# Fitting a two-helix minibinder to a Fulvivirga DUF2383 protein

Let us begin with the surface that the binder covered. It was a helical face of the DUF2383 domain-containing protein from Fulvivirga, where glutamates, arginines and amide side chains lay among a few hydrophobic residues. Across it sat a minibinder of 65 residues, folded into two helices joined by a loop.

The target sequence: MSSEKKAIKDVLDICHDGIKGYEQAAKDIHNEEFRTIFNRLAQQRKLFIEELKNDMRDRGAELEDTGTIKGYFHRNWLDLKAKFSEKEDTVIIDEARTGEKEALEVYEKAINSDVPRYIKDRLEQQKRLIAGAIEQLNEFEREVTAHHGSSI

The starting binder: MSRFAKSLIISFTFFLESLEILASSAGSMDPEEFRELLDEIIENFKEDVEVAIREERERRRRRRR

Predicted complex (target, then binder):
């Protein structure tokens, strides 16, 4: 597989992993407002995939995304059900934050590879939105923590 | 800023970002696919607003007691 094709595949795979991870986090989280955030992050990843597909289609480039994830599942986001009733919302939020940081690393690696300029530009835009998502998680967690301490 | 206001701002930010992504892809997208994604984005935002309102009402109820 060429360096370009591998870089694009890695990004598509981490986006698909993110969809599954955020959908699972939304199922496990108790706080309804965090549930909406996780569902919007899953939707964001779906849009990222479509955006890349459209960019490549417009340029006649070959795309290898089948929508099926094979061997690229994000392990930290895998099945939380064994500890489901024991997990605090903060643990779920921390796992989501870790997954976002891993996504940033995959994006950085792809941006620094031999991908065409139009791909680099798109990945930079998507990376900025991922970084914004980390900030939103941090900001809202601070809000939840403040209310948790004052609810007694 | 209140927790209710923060929740709405976050939901609105995702809504606007999603619309910008969809708009940037509109010229290269099948019209039915575009419409389906647009409808999904709108319905998601409506749901997010409903959740924010419900959660704020529940918090106010708890504070009265």

Every structure here was computed, and every statement about binding is a prediction drawn from a modeled interface, with nothing measured. A script chose the replacements, and each mutant was built on and compared with the working design, the best one up to that point. Residues belong to the binder unless I assign them to the target.

## 1. E17L

In the first helix, E17 rested against target L129. E17L exchanged its acid for a hydrophobic side chain.

Predicted affinity decreased sharply, and the mutant could not be placed reliably on the target. Pairing two leucines looked reasonable, so the old contact did not explain the loss.

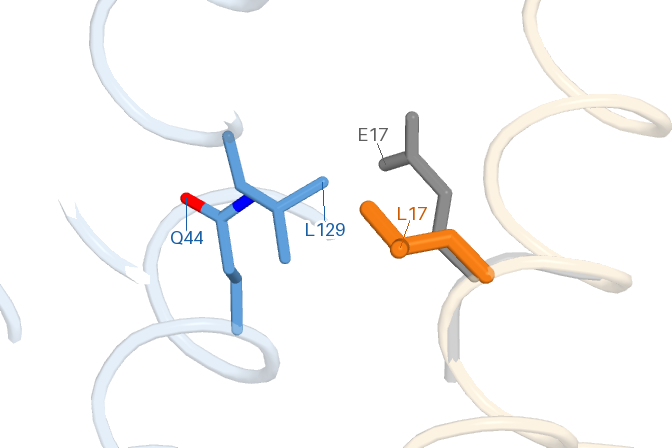
E17L beside target Q44 and L129, with the old side chain gray, the new one orange and target residues blue. Dashes in these pictures mark polar contacts in a single prediction; some don't hold up in repeat predictions, and the text doesn't count them.

## 2. L37Q

L37, in the second helix, lay against target L47. L37Q made this position polar.

The mutant scored below the working design. Q37 only grazed target Q43 and E50, while I10 lost target I37 and S28 lost its backbone hydrogen bond to target R57. Glutamine was probably a poorer cover for the target's leucine.

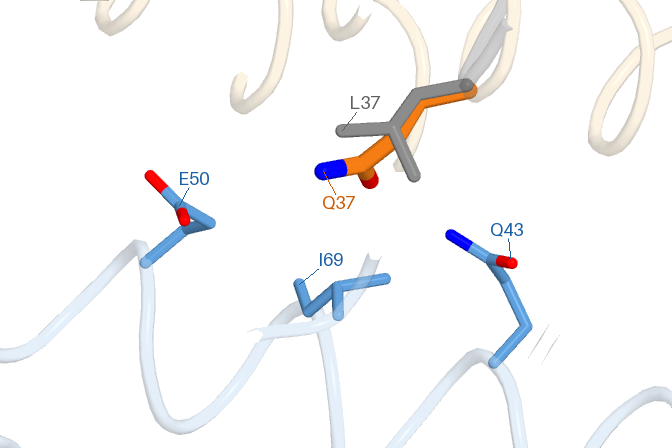
L37Q with target Q43, E50 and I69.

## 3. S2Q+F14Y+V51G

This mutant spanned both helices. S2, near the chain's start, had brushed target E143, F14 had leaned on target R40 and L41, and V51 had met target E32 and T36.

Computed binding went down steeply, leaving no trustworthy pose. Glycine may have loosened the second helix, or the tyrosine hydroxyl may have fitted badly, but the effects could not be separated.

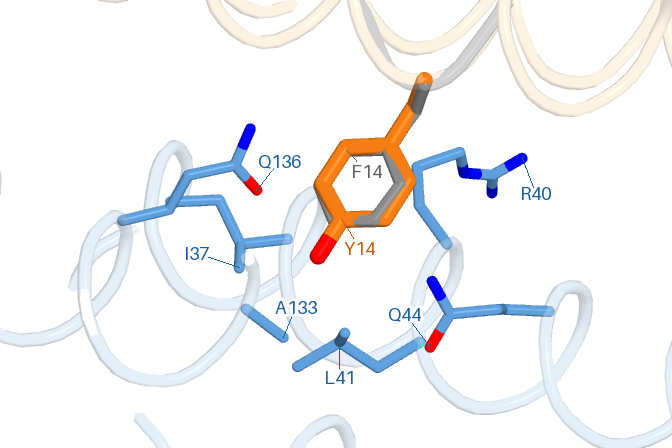
F14Y among target I37, R40, L41, Q44, A133 and Q136.

## 4. E40D+R54W+E55Y

Along the second helix, E40 had touched target Q43, and R54 had formed a salt bridge with target E32. E55 had sat against target E32 and E33, acid beside acid.

The calculation strongly disfavored the combination and gave no dependable complex. Losing the bridge and adding two bulky rings may have outweighed any relief from repulsion.

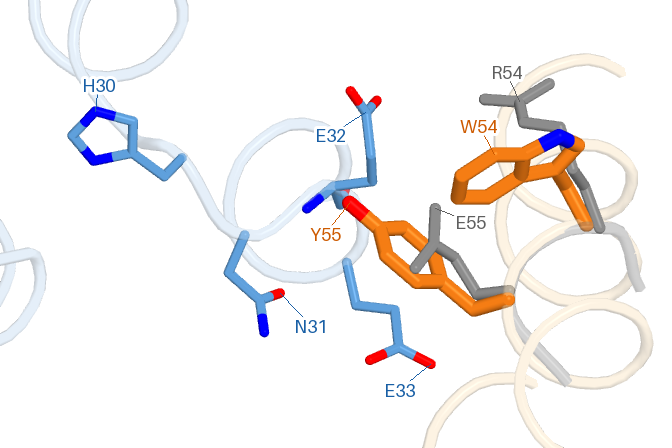
E55Y and R54W near target H30, N31, E32 and E33.

## 5. E40S+N44E+D48E+E55K

These replacements rearranged the second helix's charges. N44 had hydrogen-bonded to target R40, and D48 had paired with that arginine while touching target T36. E40 had met target Q43, and E55 target E32 and E33.

The mutant scored far below the working design, with its placement uncertain. Acids near an arginine sounded attractive, but the longer side chains may have spoiled the geometry.

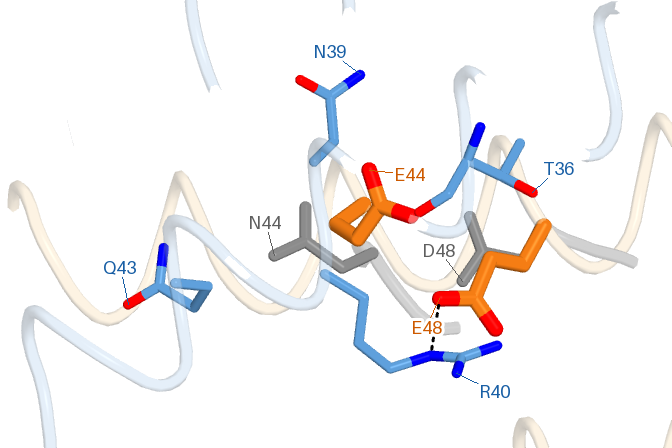
N44E and D48E with target T36, N39, R40 and Q43.

## 6. V51H

V51H put a polar ring where a compact valine had nestled against target E32 and T36.

This alone was predicted to impair binding severely, and no convincing pose emerged. I would infer that the site had little room for a larger, more polar residue.

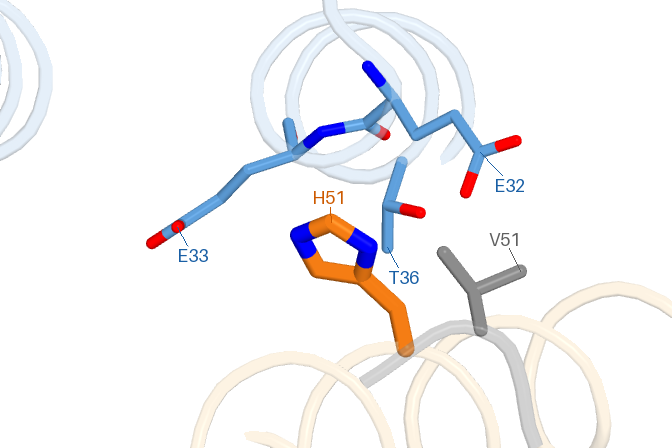
V51H beside target E32, E33 and T36.

## 7. M1F+S7R+S18Q+V51A

M1 had skimmed target E143. In the first helix, S7 had lain against target E33 and F140, and S18 had just reached target L47. V51 had contacted target E32 and T36.

Predicted affinity decreased greatly, and the new contacts could not be read. Crowding by arginine and lost packing at alanine were both possible causes.

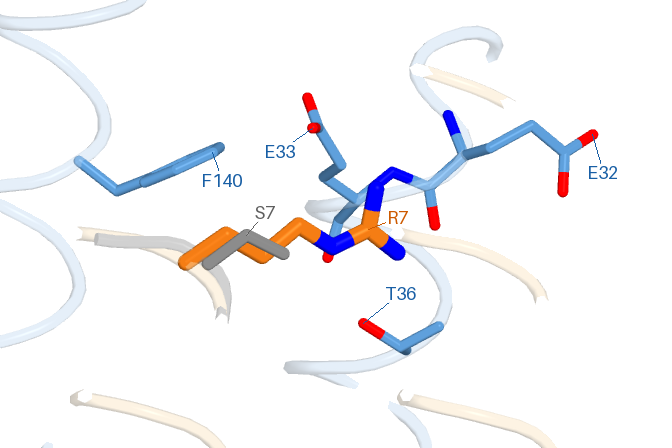
S7R with target E32, E33, T36 and F140.

## 8. F14D+N44F+E55Q

Here two neighbors of target R40 changed: F14, which also touched target L41, and N44, which supplied a hydrogen bond. E55Q neutralized the acid beside target E32 and E33.

The set was heavily disfavored by the calculation, with no reliable docked arrangement. Removing both a packing partner and a hydrogen bond from that arginine was a plausible cost.

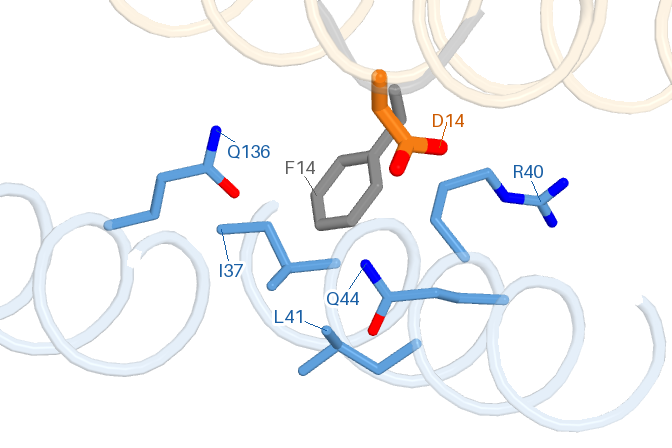
F14D among target I37, R40, L41, Q44 and Q136.

## 9. S24D+N44Q+E55R

S24, late in the first helix, had hydrogen-bonded to target E51, as N44 had to target R40. E55R reversed the charge facing target E32 and E33.

Computed binding went far down, and the pose became uncertain. An aspartate beside target E51 may have been repelled, masking any benefit from the charge reversal.

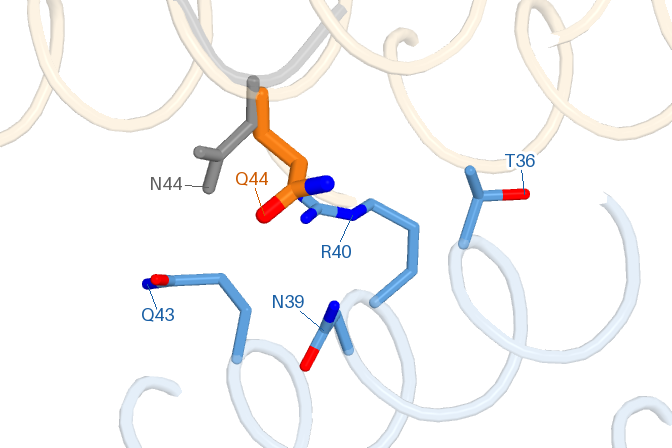
N44Q near target T36, N39, R40 and Q43.

## 10. R59K

Toward the end of the second helix, R59 formed a salt bridge with target E33. R59K kept the positive charge.

The mutant scored far below the working design and lacked a credible pose. Arginine's reach and broad hydrogen-bonding group may have mattered, though that contact hardly explained so large a drop.

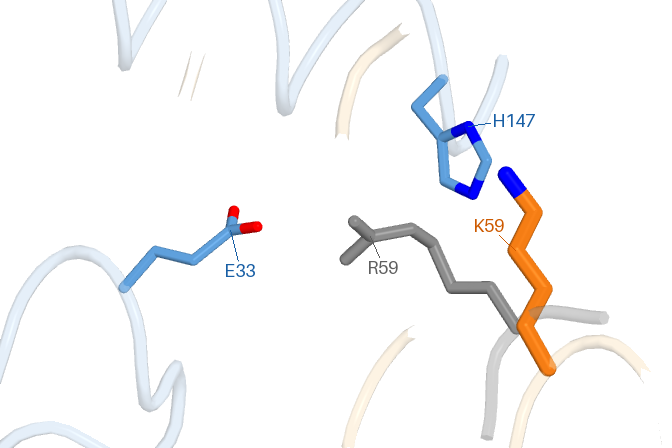
R59K with target E33 and H147.

## 11. R3Y+E17K+E40L+V51I

R3, early in the first helix, had bridged to target E33 and lain across target F140, E143 and V144. E17 had touched target L129, E40 target Q43, and V51 target E32 and T36.

Together the replacements were predicted to impair binding greatly, and no clear complex remained. The lost salt bridge was one suspect among several.

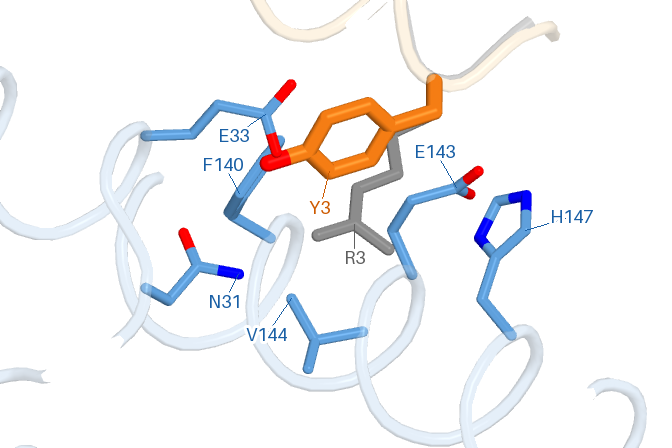
R3Y among target N31, E33, F140, E143, V144 and H147.

## 12. I10N

I10, in the first helix, was tucked against target I37, Q136 and F140. I10N substituted a small amide.

Predicted affinity increased, and this became the working design. N10 held no lasting contact, but R3 gained a salt bridge to target E143, S11 hydrogen-bonded to target R40, and F14 traded target L41 for Q44. E17 left target L129, and I21 left target F48. The gain probably came from the helix settling differently.

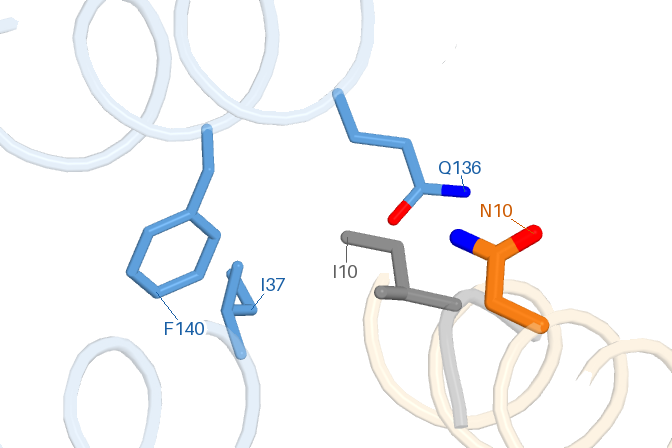
I10N with target I37, Q136 and F140.

## 13. S11V+F14Y+S18D+R54K

S11 now hydrogen-bonded to target R40, F14 rested on target R40 and Q44, and S18 grazed target L47. R54 paired with target E32, close to the like charge of target R35.

The calculation strongly disfavored replacing them together and offered no dependable pose. Valine could not keep serine's side-chain hydrogen bond, and F14Y had appeared in an earlier large loss, but neither was tested alone.

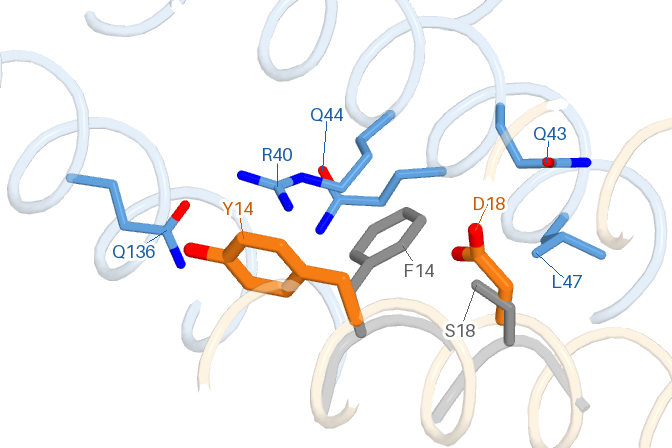
F14Y and S18D near target R40, Q43, Q44, L47 and Q136.

## 14. I21Y+S24N+E33Q+V51N

I21 had covered target L47 and E51, and S24 had made a backbone hydrogen bond with target N54. The binder's E33 had sat near target E50, and V51 against target E32, E33 and T36.

Computed binding went down sharply, with no placement to trust. Tyrosine may have been too bulky at position 21, and asparagine too polar at 51.

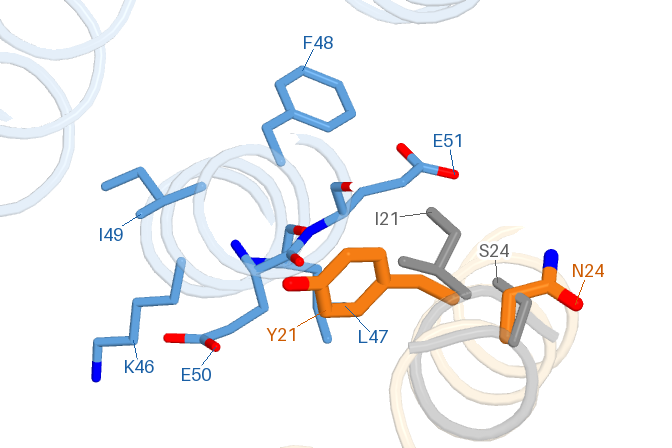
I21Y and S24N beside target residues K46 through E51.

## 15. S28G+D48S+E55V

In the loop, S28 had leaned on target N54. D48 had formed a salt bridge with target R40, while E55 still faced the acids of target E32 and E33.

The mutant scored above the working design, and all three replacements were carried forward. G28 made backbone hydrogen bonds to target N54 and R57, and S48 touched target T36 in place of the bridge. V55 kept contact with target E33 without the charge. Reduced repulsion was a likely contributor, although it was not isolated.

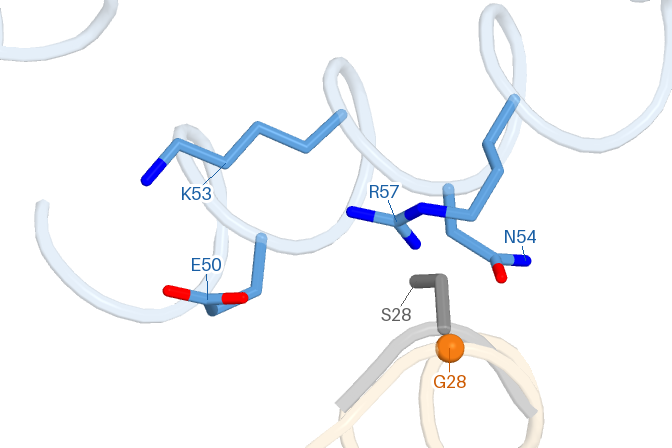
S28G with target E50, K53, N54 and R57.

## 16. S18D+I21M+S25A+E33R

On the first helix, S18 had brushed target L47, I21 had met target L47 and E51, and S25 had touched target E50. The binder's E33, on the second helix, had held a negative charge near that same glutamate.

The set was predicted to improve binding and entered the working design. D18 bridged to target R40 and pressed on target L47, while R33 paired with target E50. M21 reached target L47, F48, E51 and L129, and A25 met target E50 and E51. Elsewhere, E17 gained a salt bridge to target R40 as S11 lost its hydrogen bond there.

Better charge matching and fuller packing probably shared the credit. Notice that S18D had also been in mutant 13, so a losing combination did not condemn each of its parts.

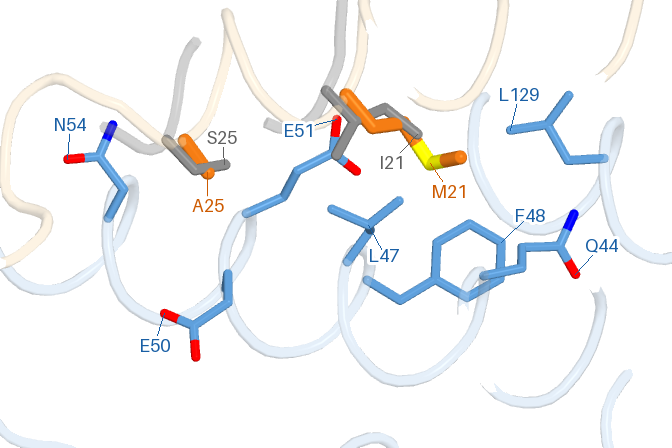
I21M and S25A among target L47, F48, E50, E51 and L129.

## 17. G28S

G28 held a backbone hydrogen bond to target N54. G28S restored the original serine.

Computed binding was essentially unchanged, and glycine stayed. Serine kept the backbone bond, added a hydrogen bond to target N54 and touched target N54 and R57. Either small residue seemed adequate here, and extra contacts did not guarantee a gain.

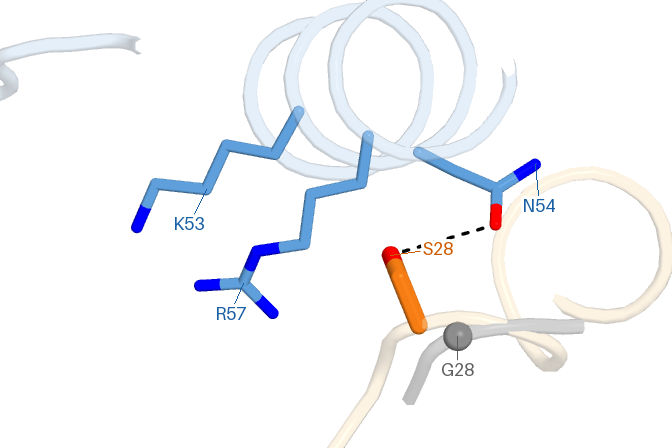
G28S beside target K53, N54 and R57.

## 18. M21F+A25D+G28D

M21 had spanned target L47, F48, E51 and L129. A25 had sat against target E50 and E51, and G28 had bonded through the backbone to target N54.

Predicted affinity decreased steeply. F21 lost target L47, D25 lay near target E51, and D28 approached target D58. S24 also lost its hydrogen bonds to target E51 and N54. Repulsion between acids was a likely cause, perhaps compounded by the rigid ring.

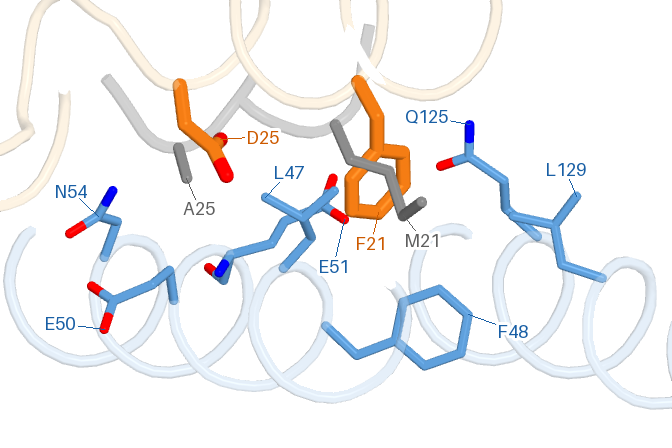
M21F and A25D with target L47, F48, E50, E51, N54 and L129.

## 19. K6N+G27R+S48A

K6 had only skimmed target E139 and E143, and G27, in the loop, had grazed target N54. S48 had rested on target T36.

The mutant scored about level with the working design, which was retained. N6 had no persistent partner, R27 lightly touched target N54 and D58, and A48 just reached target T36. These positions apparently contributed little by this stage.

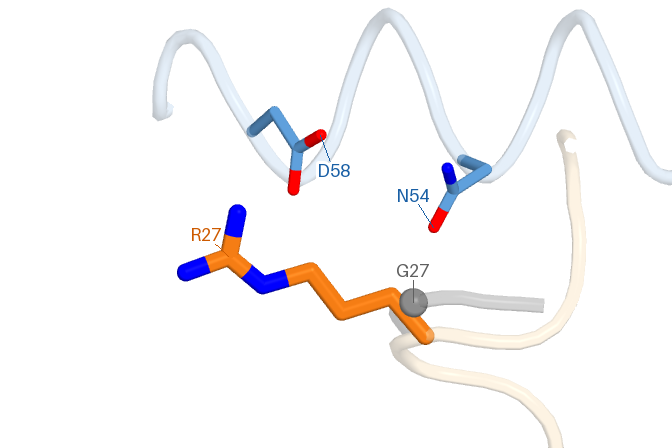
G27R near target N54 and D58.

## The resulting design and what the target preferred

The best design was mutant 16, carrying I10N+S18D+I21M+S25A+S28G+E33R+D48S+E55V relative to the start. It scored far above the starting binder, and its interface was modeled with confidence.

Its sequence: MSRFAKSLINSFTFFLEDLEMLASAAGGMDPERFRELLDEIIENFKESVEVAIRVERERRRRRRR

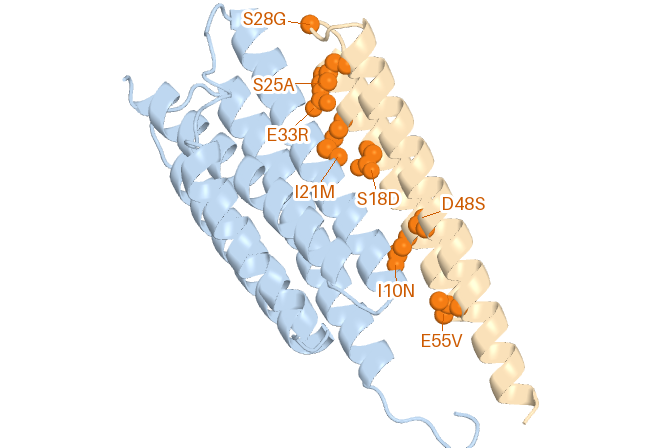
The whole final complex, with the target pale blue, the binder pale orange and side chains that differ from the start as orange spheres.

So what did this target want? The predictions favored a flexible hydrophobic side chain at position 21, over target L47, F48 and L129, with L22, L37 and I41 packing nearby. Around that center they favored matched charges: E17 and D18 toward target R40, E40 toward target K46, and arginines at 3, 33 and 54 toward target E33, E50 and E32, respectively.

The favored designs also kept phenylalanine at 14 against target R40, small residues at 24, 25 and 28, and valine at 51. Every mutant that altered V51 fell far behind, though only histidine was tried alone. Uncharged valine at 55 came with a gain, and asparagine was preferred to isoleucine at 10.

The calculation argued against E17L, L37Q and R59K individually. With less certainty, because they came in combinations, it also disfavored aromatic rings at 21 and acids at 24, 25 or 28, where the binder faced the target's own acids.